Designing a minibinder against an Enterobacterales winged helix-turn-helix domain-containing protein

Target sequence: MRFDIEGFITFDTEEASLVNLLTGDCIELSATSTRLLTNLLQYRGDIISRVDIFQSVFEKYGARPSNSNLNQYISTLRRSLADLGVEKNVIITVPRIGFKISEEVIITSDNDYSSSFTLPTLAPELPRRSLLWQHRKVAILFIL

Starting binder sequence: QRFERYLERRRQLPEYRALKREFDAHDREREAAVVARLGGPEATQDAITAAMDQPDDAFYERFADEYERFSRAALERL

Backbone model:
């Protein structure tokens, strides 16, 4: 499954990766971070409680959740999105309850495309494999 | 699935939609104040996250109580 964030970030749940399509910059996510972001994006605009996240993202996969642990995964996702150039707050904390995806952020997914609507601006002009390999390893090592 | 039906019914409640709008307005104002306090463009995402995860006024307590009430009402209508 793939999500597009703000038209220029691709989240691929099978590759466990965030890619900036404009620069080719790529961040790999842990399995838990991938499940967490998938869960939030699937229900974008809805408030998802910490209890629901603990069950769906952690306990179902044999992981033991805690509030501190969940906060750390949320912090990592926020930093990853910011590092890739997303200036909007994508993940909103709902104090005492849980989290939600901001309604100001444009999210599309494979299910949206399968509903017979074609996004006119998402032509694959660049070879994604070449762009990913070029920027993931060489660009990071060269700059850092 | 039951969770998806619950979310759909909750979205359709006018009182829930009003509660979400109130939350979004309040939270955006609080976030702007946090970002400004932490240095604006120089604020790190880690610092913003830490500050935003510490509720600092009675709004969020009242919001959570109303959220639980509306969530319970939505479940009862399933």
């Amino acid at each position: 499954m793939r999500f597009d964030i703000e038209g220029f970030i691709t989240f691929d749940t099978e590759e466990a990766s965030l890619v900036n399509l404009l620069t080719g910059d790529c961040i790999e996510l842990s399995a838990t971070s991938t499940r967490l972001l998938t869960n939030l994006l699937q229900y974008r605009g809805d408030i998802i409680s910490r209890v629901d996240i603990f069950q769906s993202v952690f306990e179902k996969y044999g992981a033991r959740p805690s509030n501190s642990n969940l906060n750390q995964y949320i912090s990592t996702l926020r930093r990853s999105l910011a590092d890739l150039g997303v200036e909007k707050n994508v993940i909103i904390t709902v104090p005492r309850i849980g989290f939600k995806i901001s309604e100001e952020v444009i999210i599309t997914s494979d299910n949206d495309y399968s509903s017979s609507f074609t996004l006119p601006t998402l032509a694959p002009e660049l070879p994604r494999r070449s762009l990913l390999w070029q920027h993931r390893k060489v660009a990071i090592l060269f700059i850092l | 699935q039951r969770f998806e039906r619950y979310l759909e019914r909750r979205r359709q409640l006018p009182e829930y939609r009003a509660l979400k709008r109130e939350f979004d307005a309040h939270d955006r104002e609080r976030e702007a104040a946090v970002v400004a306090r932490l240095g604006g463009p120089e604020a790190t995402q880690d610092a913003i996250t830490a500050a935003m995860d510490q509720p600092d006024d009675a709004f969020y307590e009242r919001f959570a109580d109303e959220y639980e009430r509306f969530s319970r009402a939505a479940l009862e209508r399933l």

All structures and outcomes here are predictions from models, and none has been checked by experiment.

1. Problem: Is the Y16R mutant, changed in binder helix 2, predicted to bind more strongly than the template (the best design so far, here the starting one)? Solution: No, much more weakly. Y16 only grazes target I47, yet with arginine the model cannot place the binder reliably. So light a contact does not explain the loss.

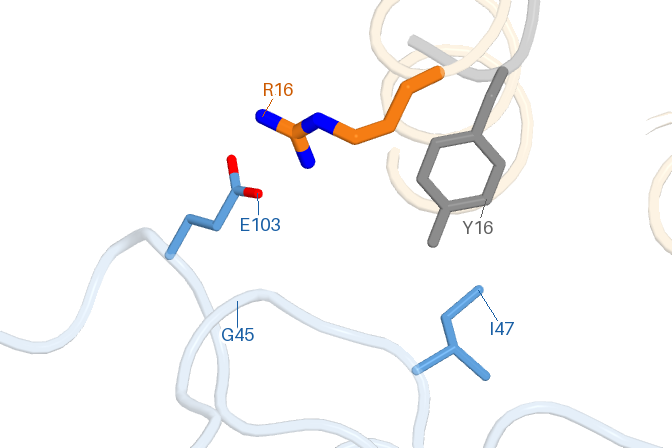
Y16R, overlaid on the template's pose near target G45, I47 and E103, with the old side chain gray, the new one orange and target residues blue. Each close-up shows one of several predicted models, with close polar atoms joined by dashes; the text follows the consensus of the predictions, so the two can differ.

2. Problem: Is F23Y, also in helix 2, harmful or helpful to predicted binding? Solution: Very harmful, apparently. F23 rests against target I92, V94, P95 and K100, whereas the mutant has no dependable binding arrangement. Tyrosine adds only a hydroxyl, which may be too bulky or polar for this largely nonpolar patch.

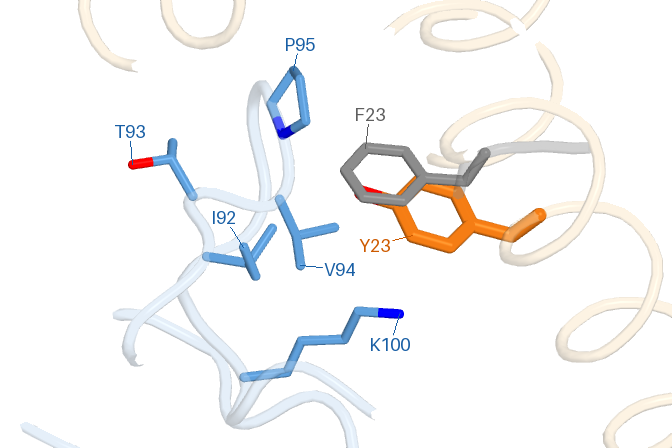
F23Y with target I92, V94, P95 and K100.

3. Problem: Is the F63G mutant, changed in helix 4, expected to be a poorer binder than the template? Solution: Yes, far poorer. F63 covers target I47, V94 and I97, and with glycine no convincing complex forms. Removing the side chain probably leaves a hydrophobic gap and may loosen the helix.

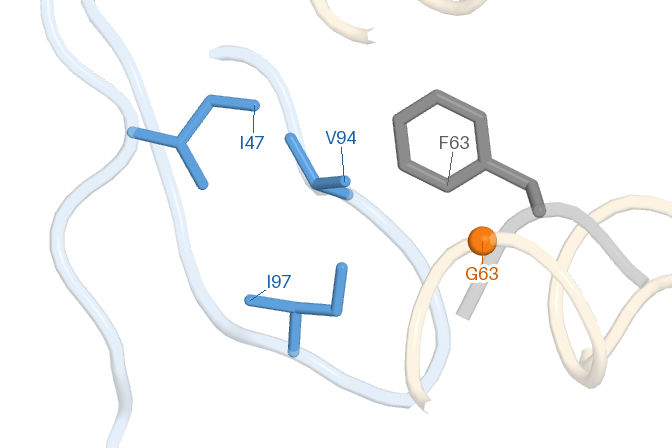
F63G with target I47, V94 and I97.

4. Problem: Does F3M, in helix 1, give a stronger predicted binder? Solution: No, a roughly equivalent one, so the template stays. F3 lies against Y43 and D52 on the target's helices, while methionine keeps only D52. Binder F63 also loses target V94. The flexible chain may fill enough of the ring's space to be tolerated.

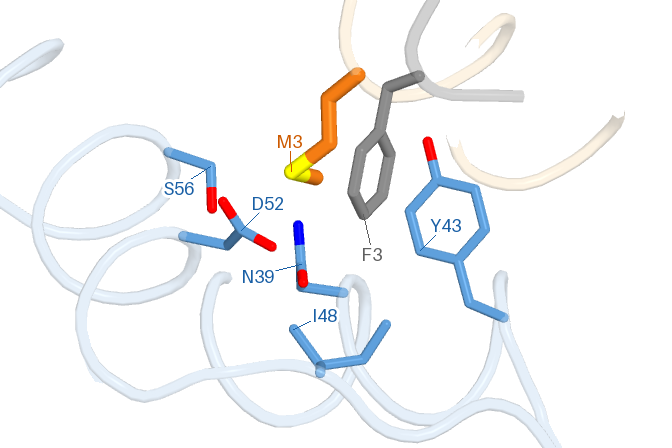
F3M with target Y43, I48 and D52.

5. Problem: Does Y67E, in helix 4, hurt or help in the model? Solution: It hurts badly. Y67 sits against target I47 and I97, and the glutamate mutant finds no reliable position. A short, charged side chain is probably a poor substitute for a ring beside these isoleucines.

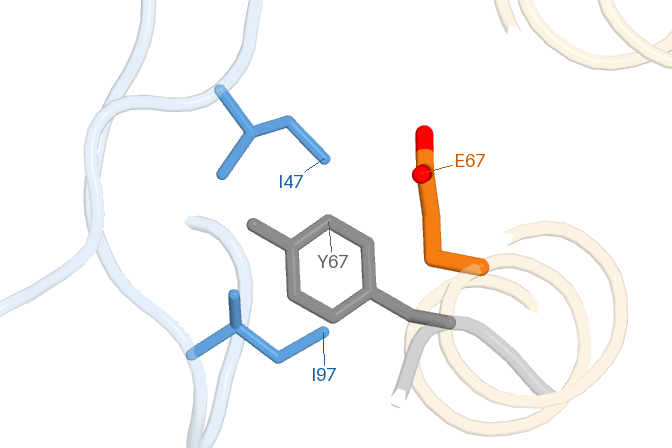
Y67E with target I47 and I97.

6. Problem: Is the F63L mutant predicted to bind more poorly than the template? Solution: No, it binds better and becomes the template. Leucine only brushes target I97, where phenylalanine meets I47, V94 and I97. Binder Y16 gains a hydrogen bond to target D46, while binder R28 loses its salt bridge to target E104 and binder Y67 leaves I47. Together with F63G, this suggests that the position needs hydrophobic bulk but not a ring.

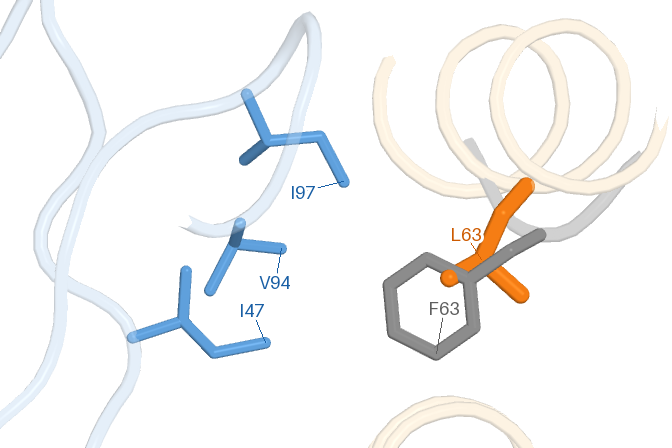
F63L with target I47, V94 and I97.

7. Problem: Is the F23M mutant a stronger binder in the model? Solution: No, a far weaker one. In this template F23 contacts target I92, V94 and K100, but methionine yields no trustworthy complex. Since tyrosine also fares badly, the patch seems to need phenylalanine's particular shape as well as its nonpolar character.

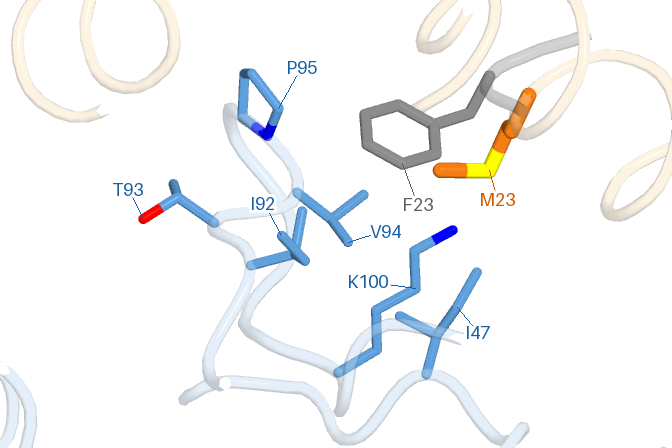
F23M with target I92, V94, P95 and K100.

8. Problem: Is D27Y, in helix 2, predicted to be harmful or helpful? Solution: Neither, apparently, and it is not kept. Aspartate hardly reaches target I92, while tyrosine settles against it. A ring suits an isoleucine neighbor, but this added contact brings no clear benefit.

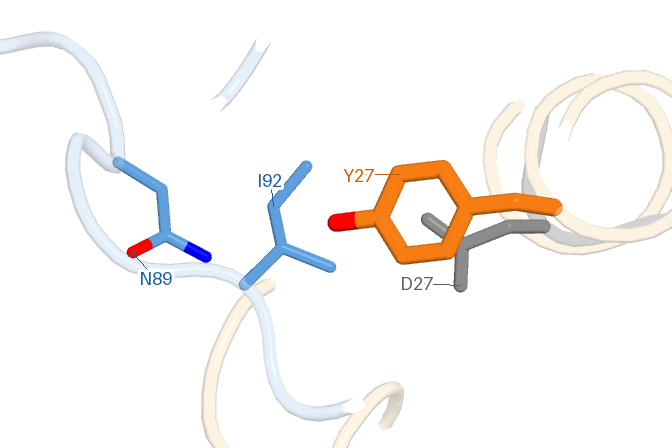
D27Y with target N89 and I92.

9. Problem: Is the R30K mutant, changed in helix 2, a poorer predicted binder? Solution: Yes, far poorer. R30 has no lasting contact with the target, and lysine preserves its charge, yet the binder's placement becomes uncertain. The contacts offer no explanation.

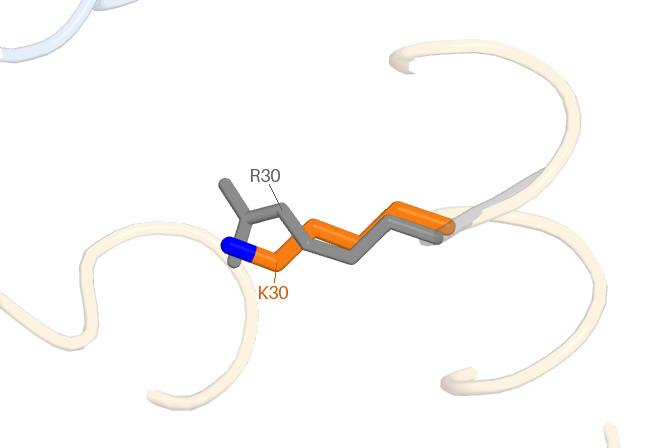
R30K, overlaid on the template's pose, with no target residue near enough to draw.

10. Problem: Is the R72Y mutant, changed in helix 5, expected to bind more strongly? Solution: Yes, and it becomes the template, carrying F63L with it. Both side chains only skim target D52. Elsewhere, hydrogen bonds disappear between binder E4 and target Y43, and from binder Y16 to target D46 and the I47 backbone. These changes do not account for the gain.

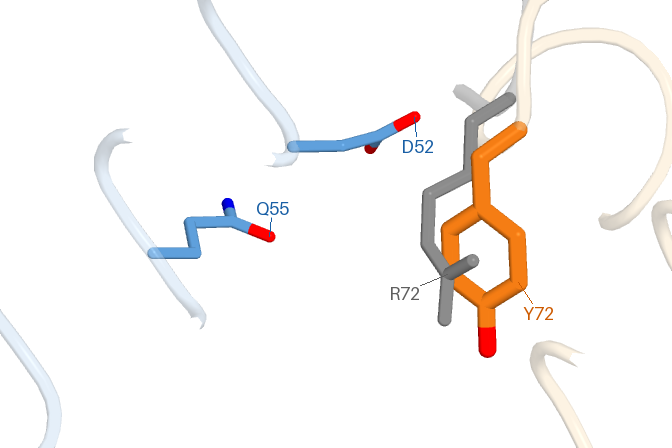
R72Y with target D52 and Q55.

11. Problem: Is Y60A, in helix 4, harmful or helpful to modelled binding? Solution: Harmful, apparently. Both tyrosine and alanine touch P95 in a target loop. Aromatic rings stack well on proline, and a methyl group probably covers it less effectively.

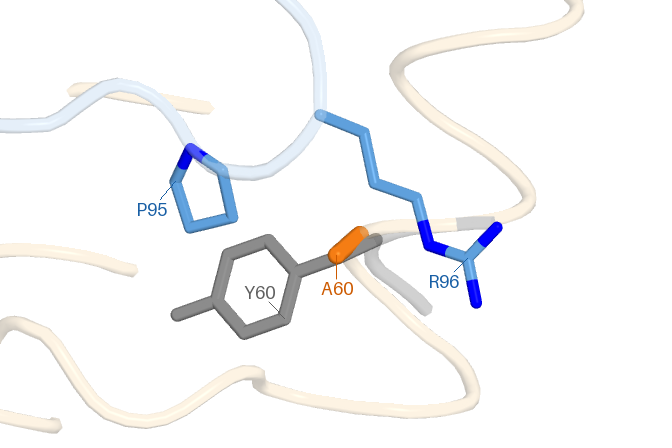
Y60A with target P95 and R96.

12. Problem: Is the Y67W mutant predicted to be a poorer binder? Solution: Yes, much poorer. Y67 here contacts target I97, and tryptophan extends to I47 and S49 as well. Binder F3 trades target Y43 for S56, binder R10 gains a salt bridge to target D52, and binder Y16 regains its hydrogen bond to target D46. Despite these additions, the larger ring may push the interface out of its preferred fit.

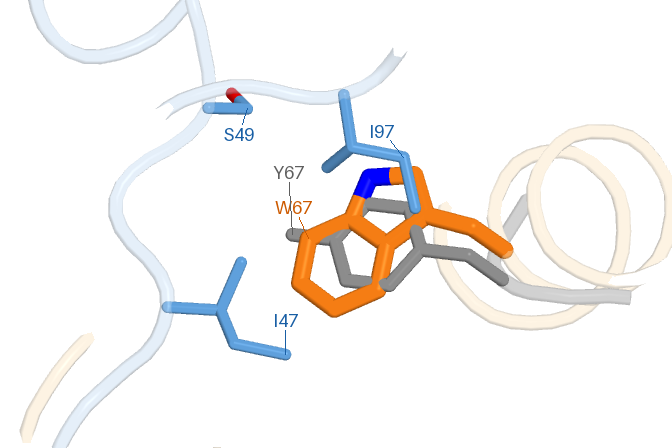
Y67W with target I47, S49 and I97.

13. Problem: Does Y67I give a stronger binder in the model? Solution: No, a much weaker one. Tyrosine's contact with target I97 gives way to a complex that cannot be confidently placed. With glutamate, tryptophan and isoleucine all faring badly, the position appears to need tyrosine's size and shape, beyond simple hydrophobicity.

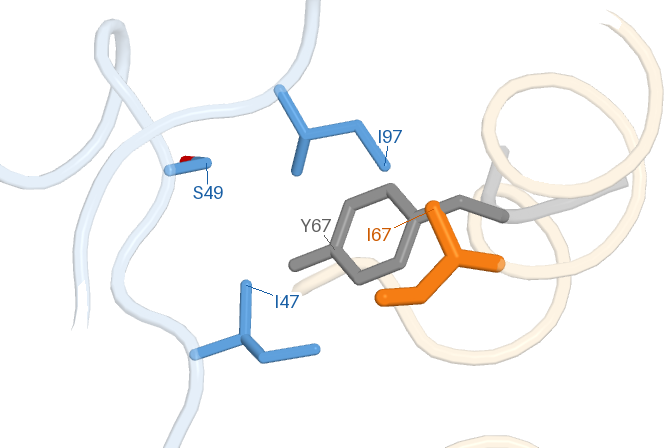
Y67I with target I47, S49 and I97.

14. Problem: Is F3L expected to harm or help binding? Solution: It appears to harm it. F3 now meets target Y43, I48 and D52, and leucine loses I48, although binder Y67 picks up target S49. Branched leucine may lack the reach of phenylalanine or of methionine, which is tolerated in the starting design.

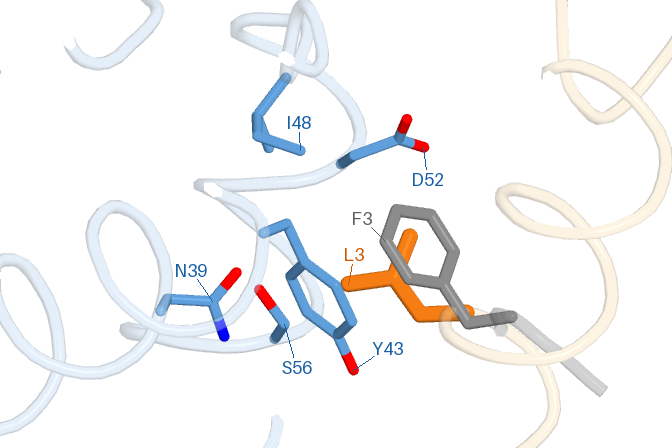
F3L with target Y43, I48 and D52.

15. Problem: Is the R10I mutant, changed in helix 1, a poorer binder by prediction? Solution: Yes, by a wide margin. R10 hydrogen-bonds to the backbone of I47 in a target loop, and the mutant has no credible docked position. Isoleucine's side chain cannot donate that bond, which likely helps anchor the helix.

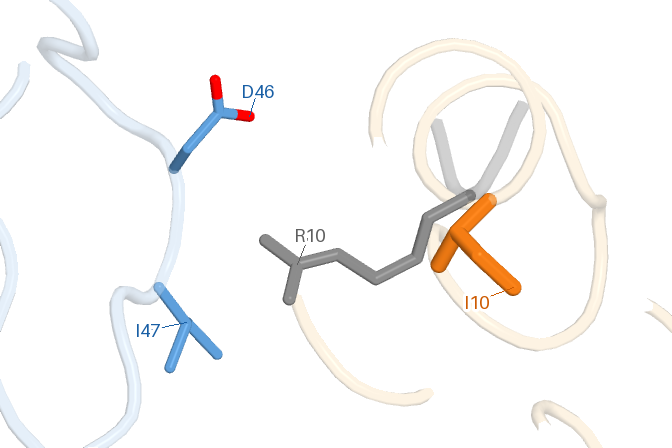
R10I, overlaid on the template's pose, with target D46 and I47.

16. Problem: Is the K20R mutant, changed in helix 2, predicted to bind more strongly? Solution: Yes, and it becomes the template. Arginine keeps lysine's hydrogen bond to the target G45 backbone, its salt bridge to E103 and its like-charge approach to K100, and adds packing against I47. Binder T49 gains a hydrogen bond to target N89. Binder F23 and D24 lose their packing and salt bridge, respectively, with K100, and D24 no longer sits near the like charge of E103. Arginine's broader tip plausibly helps by adding contact while preserving the polar links.

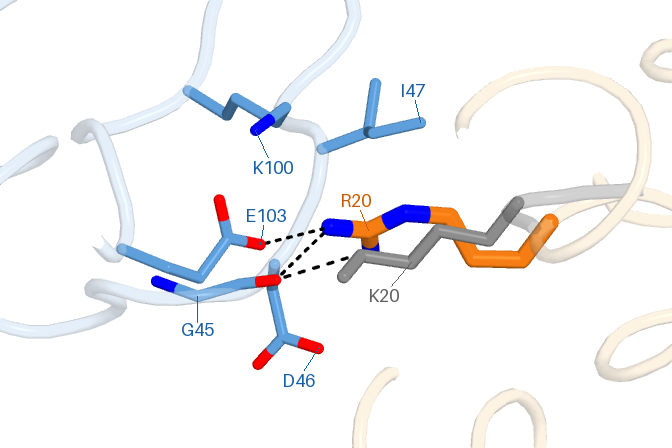
K20R with target G45, I47, K100 and E103.

17. Problem: Is E8A, in helix 1, harmful or helpful in the model? Solution: Neither, apparently, so the template is unchanged. Neither side chain makes sustained contact with the target, and alanine suits a helix, which may be why the substitution matters little.

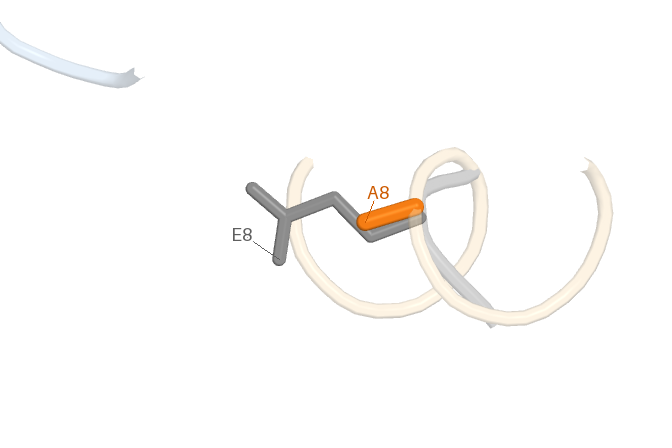
E8A, with no target residue near enough to draw.

18. Problem: Is the R9L mutant, changed in helix 1, expected to bind more poorly? Solution: Yes, far more poorly. Neither residue holds a contact with the target, yet the binder shifts. Binder T49 loses its hydrogen bond to target N89, F23 returns to target K100, and D24 again nears the like charge of target E103. The effect seems indirect, and its cause is unclear.

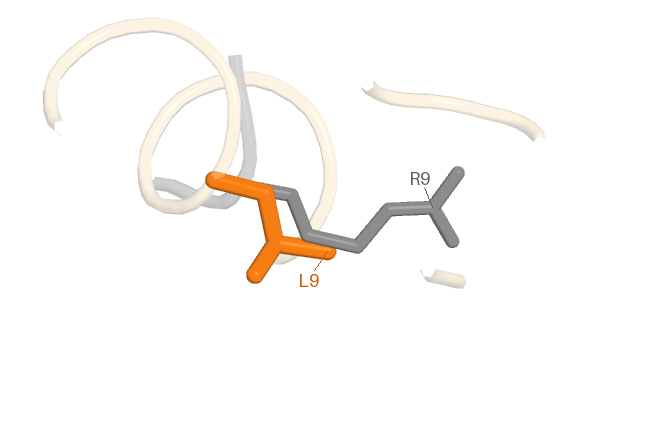
R9L, with no target residue near enough to draw.

The best design overall carries F63L, R72Y and K20R. It is predicted to bind far better than the starting design, with a confidently modelled interface.

Final binder sequence: QRFERYLERRRQLPEYRALRREFDAHDREREAAVVARLGGPEATQDAITAAMDQPDDAFYERLADEYERFSYAALERL

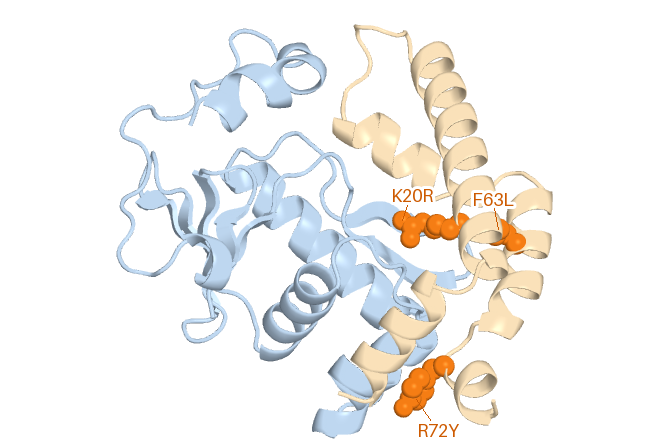
The final complex, with the target pale blue, the binder pale orange and the side chains changed by F63L, R72Y and K20R as orange spheres.

For this target, the predictions favor closely fitted hydrophobic side chains over V94, P95 and I97. On the binder, that means phenylalanine at 23, a ring such as tyrosine at 60, leucine at 63 and tyrosine at 67. Phenylalanine at binder position 3 covers target Y43, I48 and D52, with methionine a possible alternative.

Along the target loop from G45 to I47, the predictions favor arginines at binder positions 10 and 20, which hydrogen-bond to its backbone, with R20 also pairing with target E103. The final model includes salt bridges from binder R11, D53 and E61 to target D46, R78 and R96, respectively, though no mutant probes them. Tyrosine is preferred to arginine at binder position 72, for reasons the contacts do not reveal.

The models argue against stripping the side chains at binder positions 60 and 63, placing leucine at 3, or replacing F23 and Y67, even with similar residues. They also favor keeping binder R9, Y16 and R30 despite their minimal contact with the target. Extra contact alone, as in D27Y and Y67W, is no guarantee of better predicted binding.